User: What surface of the sigma factor SigW does this 90-residue minibinder cover?
Target: MKDLNIPYIAGLVIRAQHSDSDAFAELYALTYNKVYNYTRHYLRDDFLAQDAMQEVYILALKNIGKLNDPTVFIAWLNRICFHVCYDMTQKNRPQNDCQVLSQEILDILQDPHLDANPELHYQQKDEYSRLAEALEQLPFNEKQVLIMRYYNDMKLEEIAAAMEISRSSVKRYIASGQEHLKESMKG
Starting binder: DREFLRLFFQFLGRFFNALEGLRRGRVSEEEIYRLIRYHVERFERFGTRIDWDYYVSMAKMAAVVAFPELRPVIERFIRFFREELRRAVQ

Advisor: It covers a mostly helical surface formed by target residues 19–32 and 54–62. Hydrophobic and aromatic side chains, including F24, Y28, I58 and L61, lie beside the charged D22, E26, E55 and K62. The binder meets them with helices 1 and 3. All structures and binding outcomes here are computed, not measured.

User: Taking the starting binder as the baseline, what is the expected outcome of F9L/V65P?

Advisor: Probably much weaker binding. The binder's F9 nestles among the target's F24, Y28, Q54, Y57, I58 and L61, while its V65 rests on the target's E26 and A29. The variant has no reliable pose. Leucine may underfill the site and proline may distort helix 3, but their effects cannot be separated here.

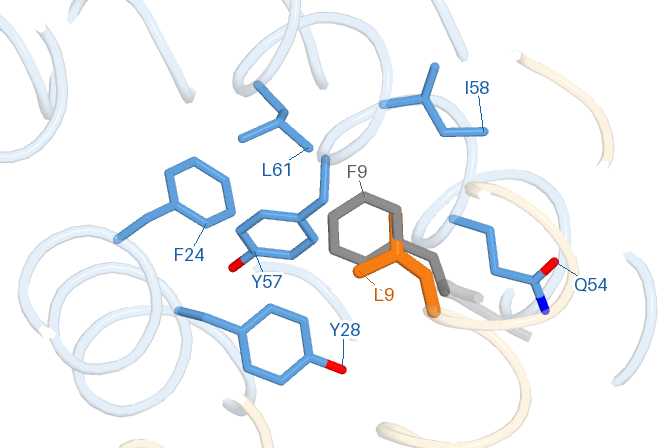
F9L beside the target's F24, Y28, Y57 and I58, with the old side chain gray, the new one orange and target residues blue. These views use one predicted model apiece and draw its polar contacts as dashes; the text counts only contacts that most of the models share.

User: Is M58N predicted to strengthen or weaken binding?

Advisor: To weaken it greatly. In helix 3, the binder's M58 lies against the target's S21, F24 and A25. Asparagine yields no dependable pose, plausibly because a short, polar side chain suits this largely nonpolar spot poorly.

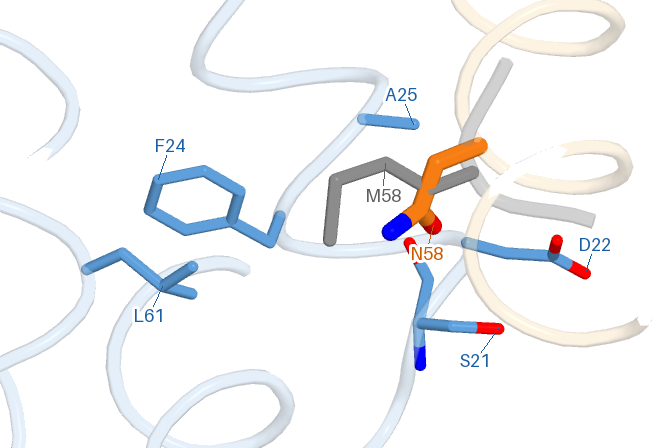
M58N with the target's S21, F24 and A25.

User: Say what F16V/E44R does to the interaction.

Advisor: It tightens the modelled interaction and becomes the baseline. The binder's F16 touches the target's Y28 and Y32, whereas valine touches only Y32. Position 44, in helix 2, makes no lasting target contact with either side chain. The contacts do not explain the gain, and neither mutation can take the credit alone.

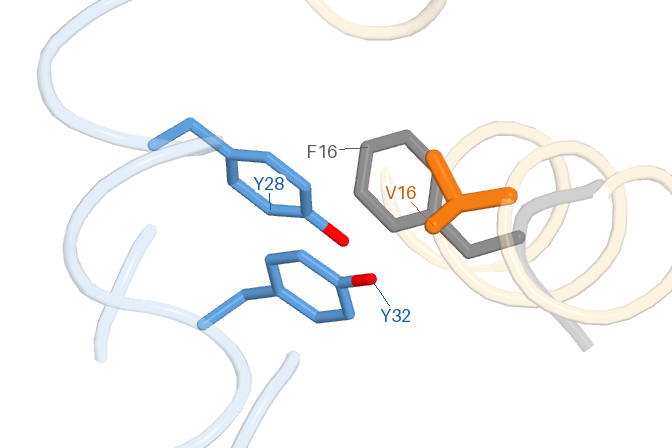
F16V with the target's Y28 and Y32.

User: Should R2H bind worse than this baseline?

Advisor: No, it should bind better, and it is carried forward. The binder's R2 forms a salt bridge with the target's E55 but also sits near the positive K62. Histidine hydrogen-bonds to both and leans on the target's I58. A mostly neutral ring that can donate and accept hydrogen bonds probably fits better between opposite charges.

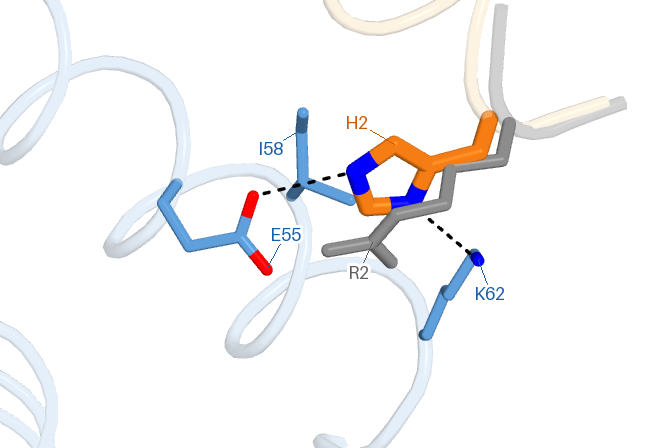
R2H with the target's E55, I58 and K62.

User: What outcome is expected for E75D?

Advisor: Probably diminished binding, so the baseline stays. Neither side chain at this position in binder helix 4 keeps contact with the target. Aspartate is less favorable in helices, but the contacts themselves offer no explanation.

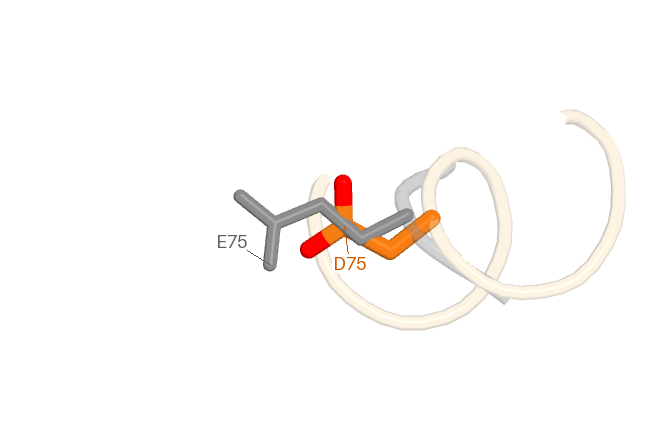
E75D, with no target residue close enough to be drawn.

User: Does F9D/G13V strengthen or weaken predicted binding?

Advisor: It weakens it sharply, leaving no trustworthy pose. Aspartate puts a charge where the binder's F9 fills a hydrophobic site, which is probably costly. Valine also adds bulk where the binder's G13 just grazes the target's Y28, so either could contribute.

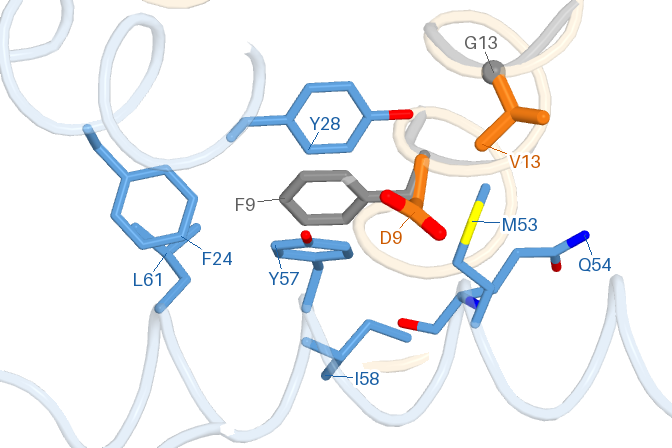
F9D/G13V laid onto the baseline's pose, with the target's F24, Y28, Y57 and I58.

User: What does L12K do to the interaction?

Advisor: It loosens the predicted interaction severely. The binder's L12, in helix 1, rests against the target's Y28, and with lysine no convincing pose emerges. A flexible, charged side chain is probably a poor substitute for compact hydrophobic packing on that ring.

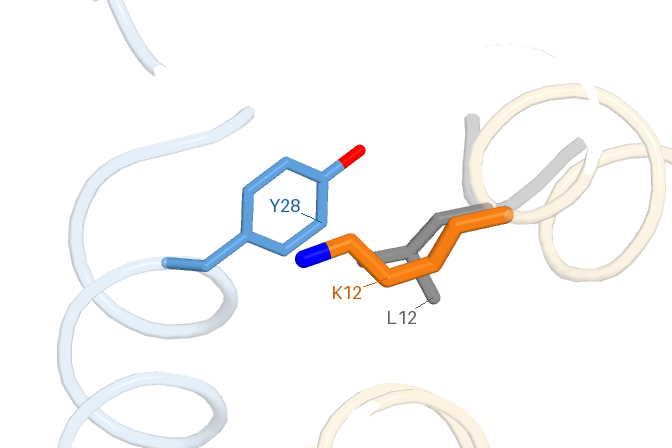
L12K with the target's Y28.

User: Should L5N/F9I bind worse than the baseline?

Advisor: Yes, far worse in the prediction, with no reliable pose. The binder's L5 lies on the target's I58 and K62, one helical turn from F9. Asparagine makes that contact polar, while isoleucine removes the neighboring aromatic ring. Together they may undo the hydrophobic face of helix 1.

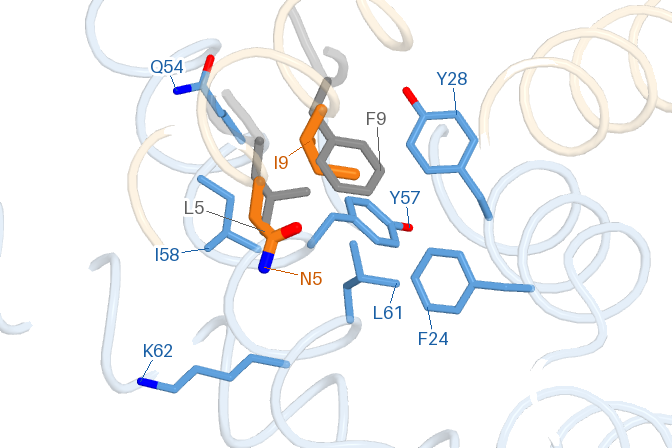
L5N/F9I with the target's F24, Y28, I58 and K62.

User: What is the expected outcome of L12F?

Advisor: Probably much weaker binding. Phenylalanine still touches the target's Y28, as leucine does, but the binder's F9 loses Y28 and its H2 loses the target's I58. The larger ring seems to displace helix 1. Taken with L12K, this suggests that position 12 needs the right size as well as hydrophobicity.

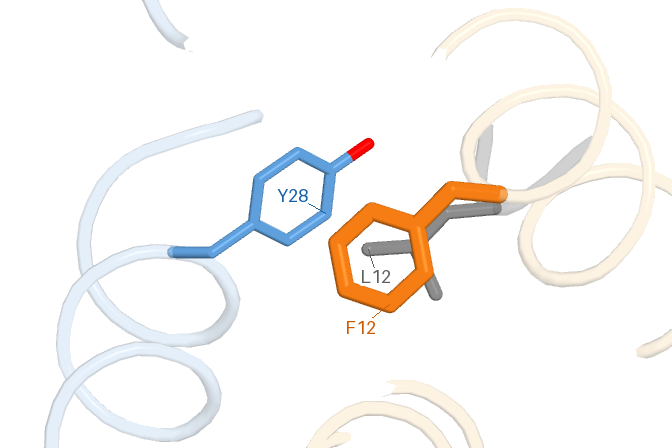
L12F with the target's Y28.

User: Is R6V/V16W predicted to strengthen or weaken binding?

Advisor: To weaken it greatly. The binder's R6 only brushes the target's Q54 and I58, while valine settles on I58. Tryptophan extends position 16's reach from the target's Y32 to Y28 and A29 as well. The binder's A62 also gains Y28, but its H2 loses the hydrogen bond to the target's E55. The extra contacts may come at the price of a shifted fit, though neither mutation is isolated.

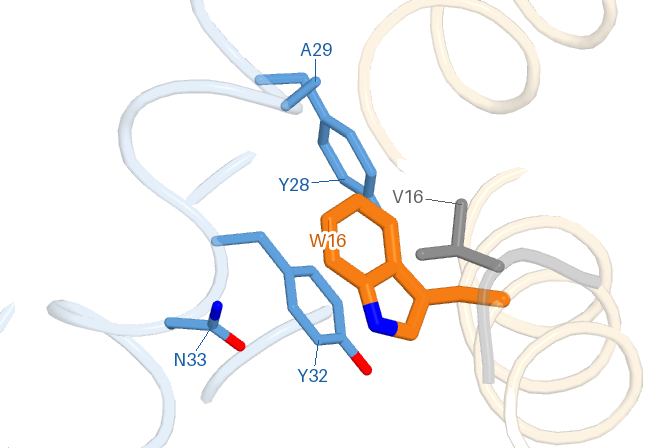
V16W with the target's Y28, A29 and Y32.

User: Say what L5A/F9H does to the interaction.

Advisor: It loosens the computed interaction drastically, and the pose becomes uncertain. Alanine shortens the side chain that covers the target's I58 and K62. Histidine keeps a ring at binder position 9, but a smaller, more polar one. Both changes probably reduce hydrophobic burial.

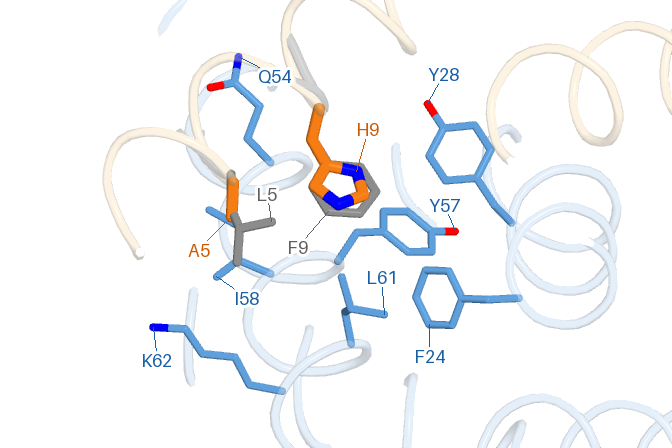
L5A/F9H laid onto the baseline's pose, with the target's F24, Y28, I58 and K62.

User: Should M58V/A66F bind worse than the baseline?

Advisor: Yes, it is expected to bind far worse. Valine keeps methionine's contacts with the target's S21 and A25 but misses F24. The binder's A66 scarcely meets the target's A29, whereas phenylalanine covers A29 and Y32.

Elsewhere, the binder's A62 gains the target's Y28, but V16 loses the target's Y32, and the hydrogen bonds from H2 to the target's K62 and from Y54 to the target's S21 disappear. Lost reach at 58, crowding at 66 or both may be responsible.

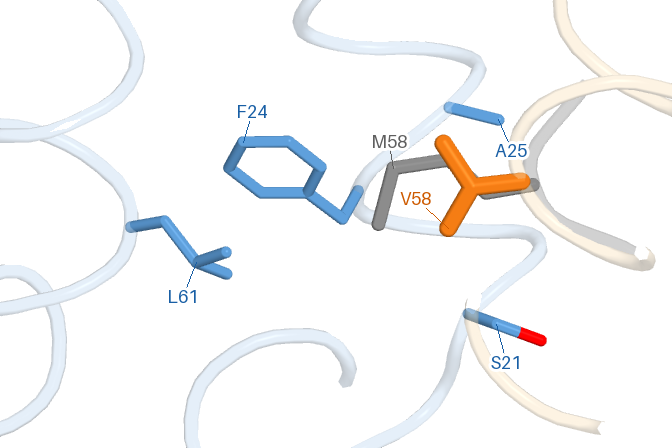
M58V with the target's S21, F24 and A25.

User: What outcome is expected for R6M/M58W?

Advisor: Probably much weaker binding, with no dependable pose. Methionine removes the charge from a binder position that lightly touches the target's Q54 and I58. Tryptophan may be too bulky for the space M58 occupies against the target's S21, F24 and A25, though the pairing leaves that unproven.

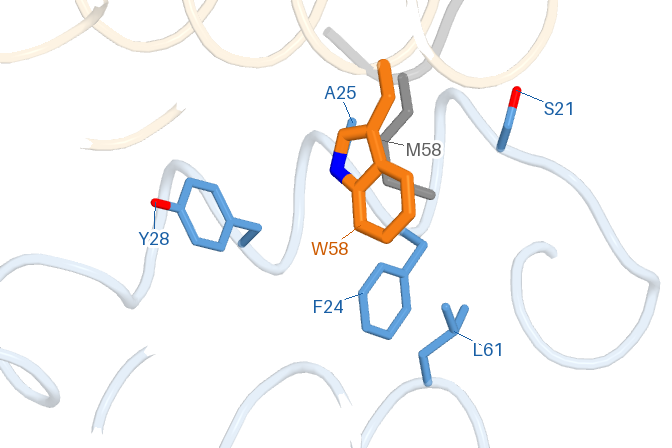
M58W with the target's S21, F24, A25 and Y28.

User: Does Y54H strengthen or weaken predicted binding?

Advisor: It weakens it greatly. The binder's Y54, in helix 3, lies against the target's loop residue S19 and against S21, with which it makes a backbone hydrogen bond. Histidine still touches S21 but loses S19 and the bond, probably because it lacks tyrosine's reach.

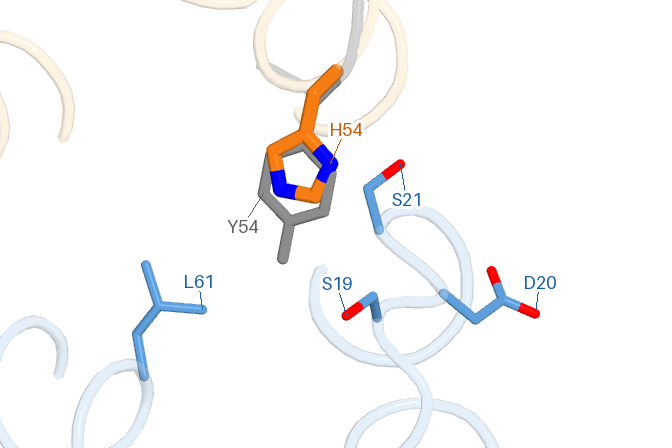
Y54H with the target's S19, D20 and S21.

User: What does F9L do to the interaction on its own?

Advisor: It loosens the modelled interaction greatly. Leucine retains the target's Y57 and I58 but gives up F24, Y28, Q54 and L61, and the binder's H2 loses its hydrogen bond to the target's E55. Hydrophobicity alone seems insufficient here, as phenylalanine's broad ring bridges both stretches of the target surface.

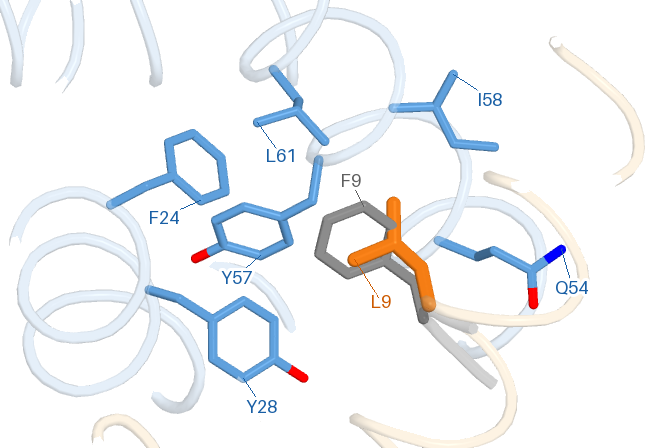
F9L with the target's F24, Y28, Y57 and I58.

User: Should M61K/A63G bind worse than the baseline?

Advisor: No, it should bind better, and it becomes the baseline. Like methionine, lysine at binder position 61 lies on the target's D22 and A25. Position 63 has no lasting target contact before or after, and the binder's A62 loses the target's A25. A positive charge may suit the acidic D22 and nearby E26, but no salt bridge appears and the two mutations are not separated.

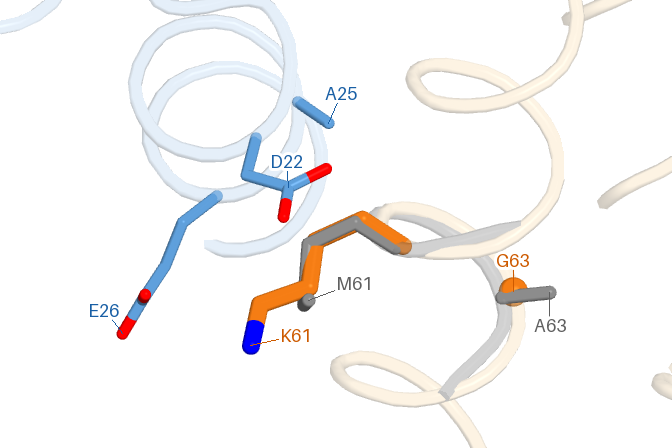
M61K/A63G with the target's D22, A25 and E26.

User: Which design is best overall?

Advisor: The one carrying R2H/F16V/E44R/M61K/A63G. It has a confidently modelled interface and is predicted to bind far better than the start.
Final binder: DHEFLRLFFQFLGRFVNALEGLRRGRVSEEEIYRLIRYHVERFRRFGTRIDWDYYVSMAKKAGVVAFPELRPVIERFIRFFREELRRAVQ

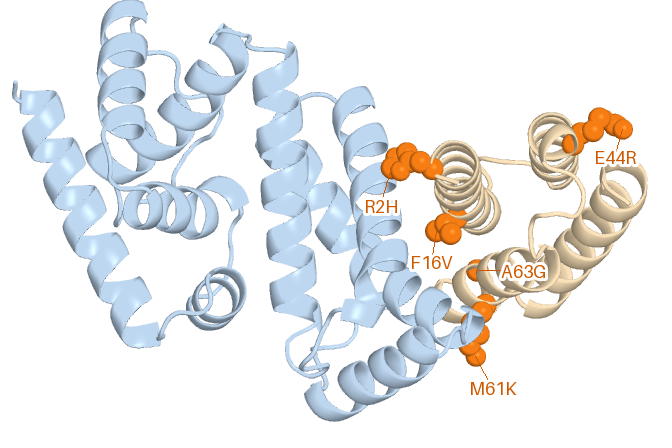
The final complex, with the target pale blue, the binder pale orange and side chains that differ from the start as orange spheres.

User: What does this target want from a binder?

Advisor: The predictions favor a closely fitted hydrophobic center. On binder helix 1, that means phenylalanine at 9, spanning the target's F24, Y28, I58 and their neighbors, and leucine at 12 against Y28. Leucine at 5 and the modest valine at 16 flank them, though both are judged only from paired mutations. On helix 3, it means a long, flexible nonpolar side chain at 58 to reach the target's F24, and tyrosine at 54 to reach S19 and hydrogen-bond with S21.

At the edges, they favor histidine at binder position 2, between the target's E55 and K62, and possibly lysine at 61 near the target's D22, where the binder's S57 also makes a hydrogen bond. They disfavor charged or polar groups in the center, a smaller side chain at 9 or 54, and extra bulk that adds local contacts while disturbing established ones.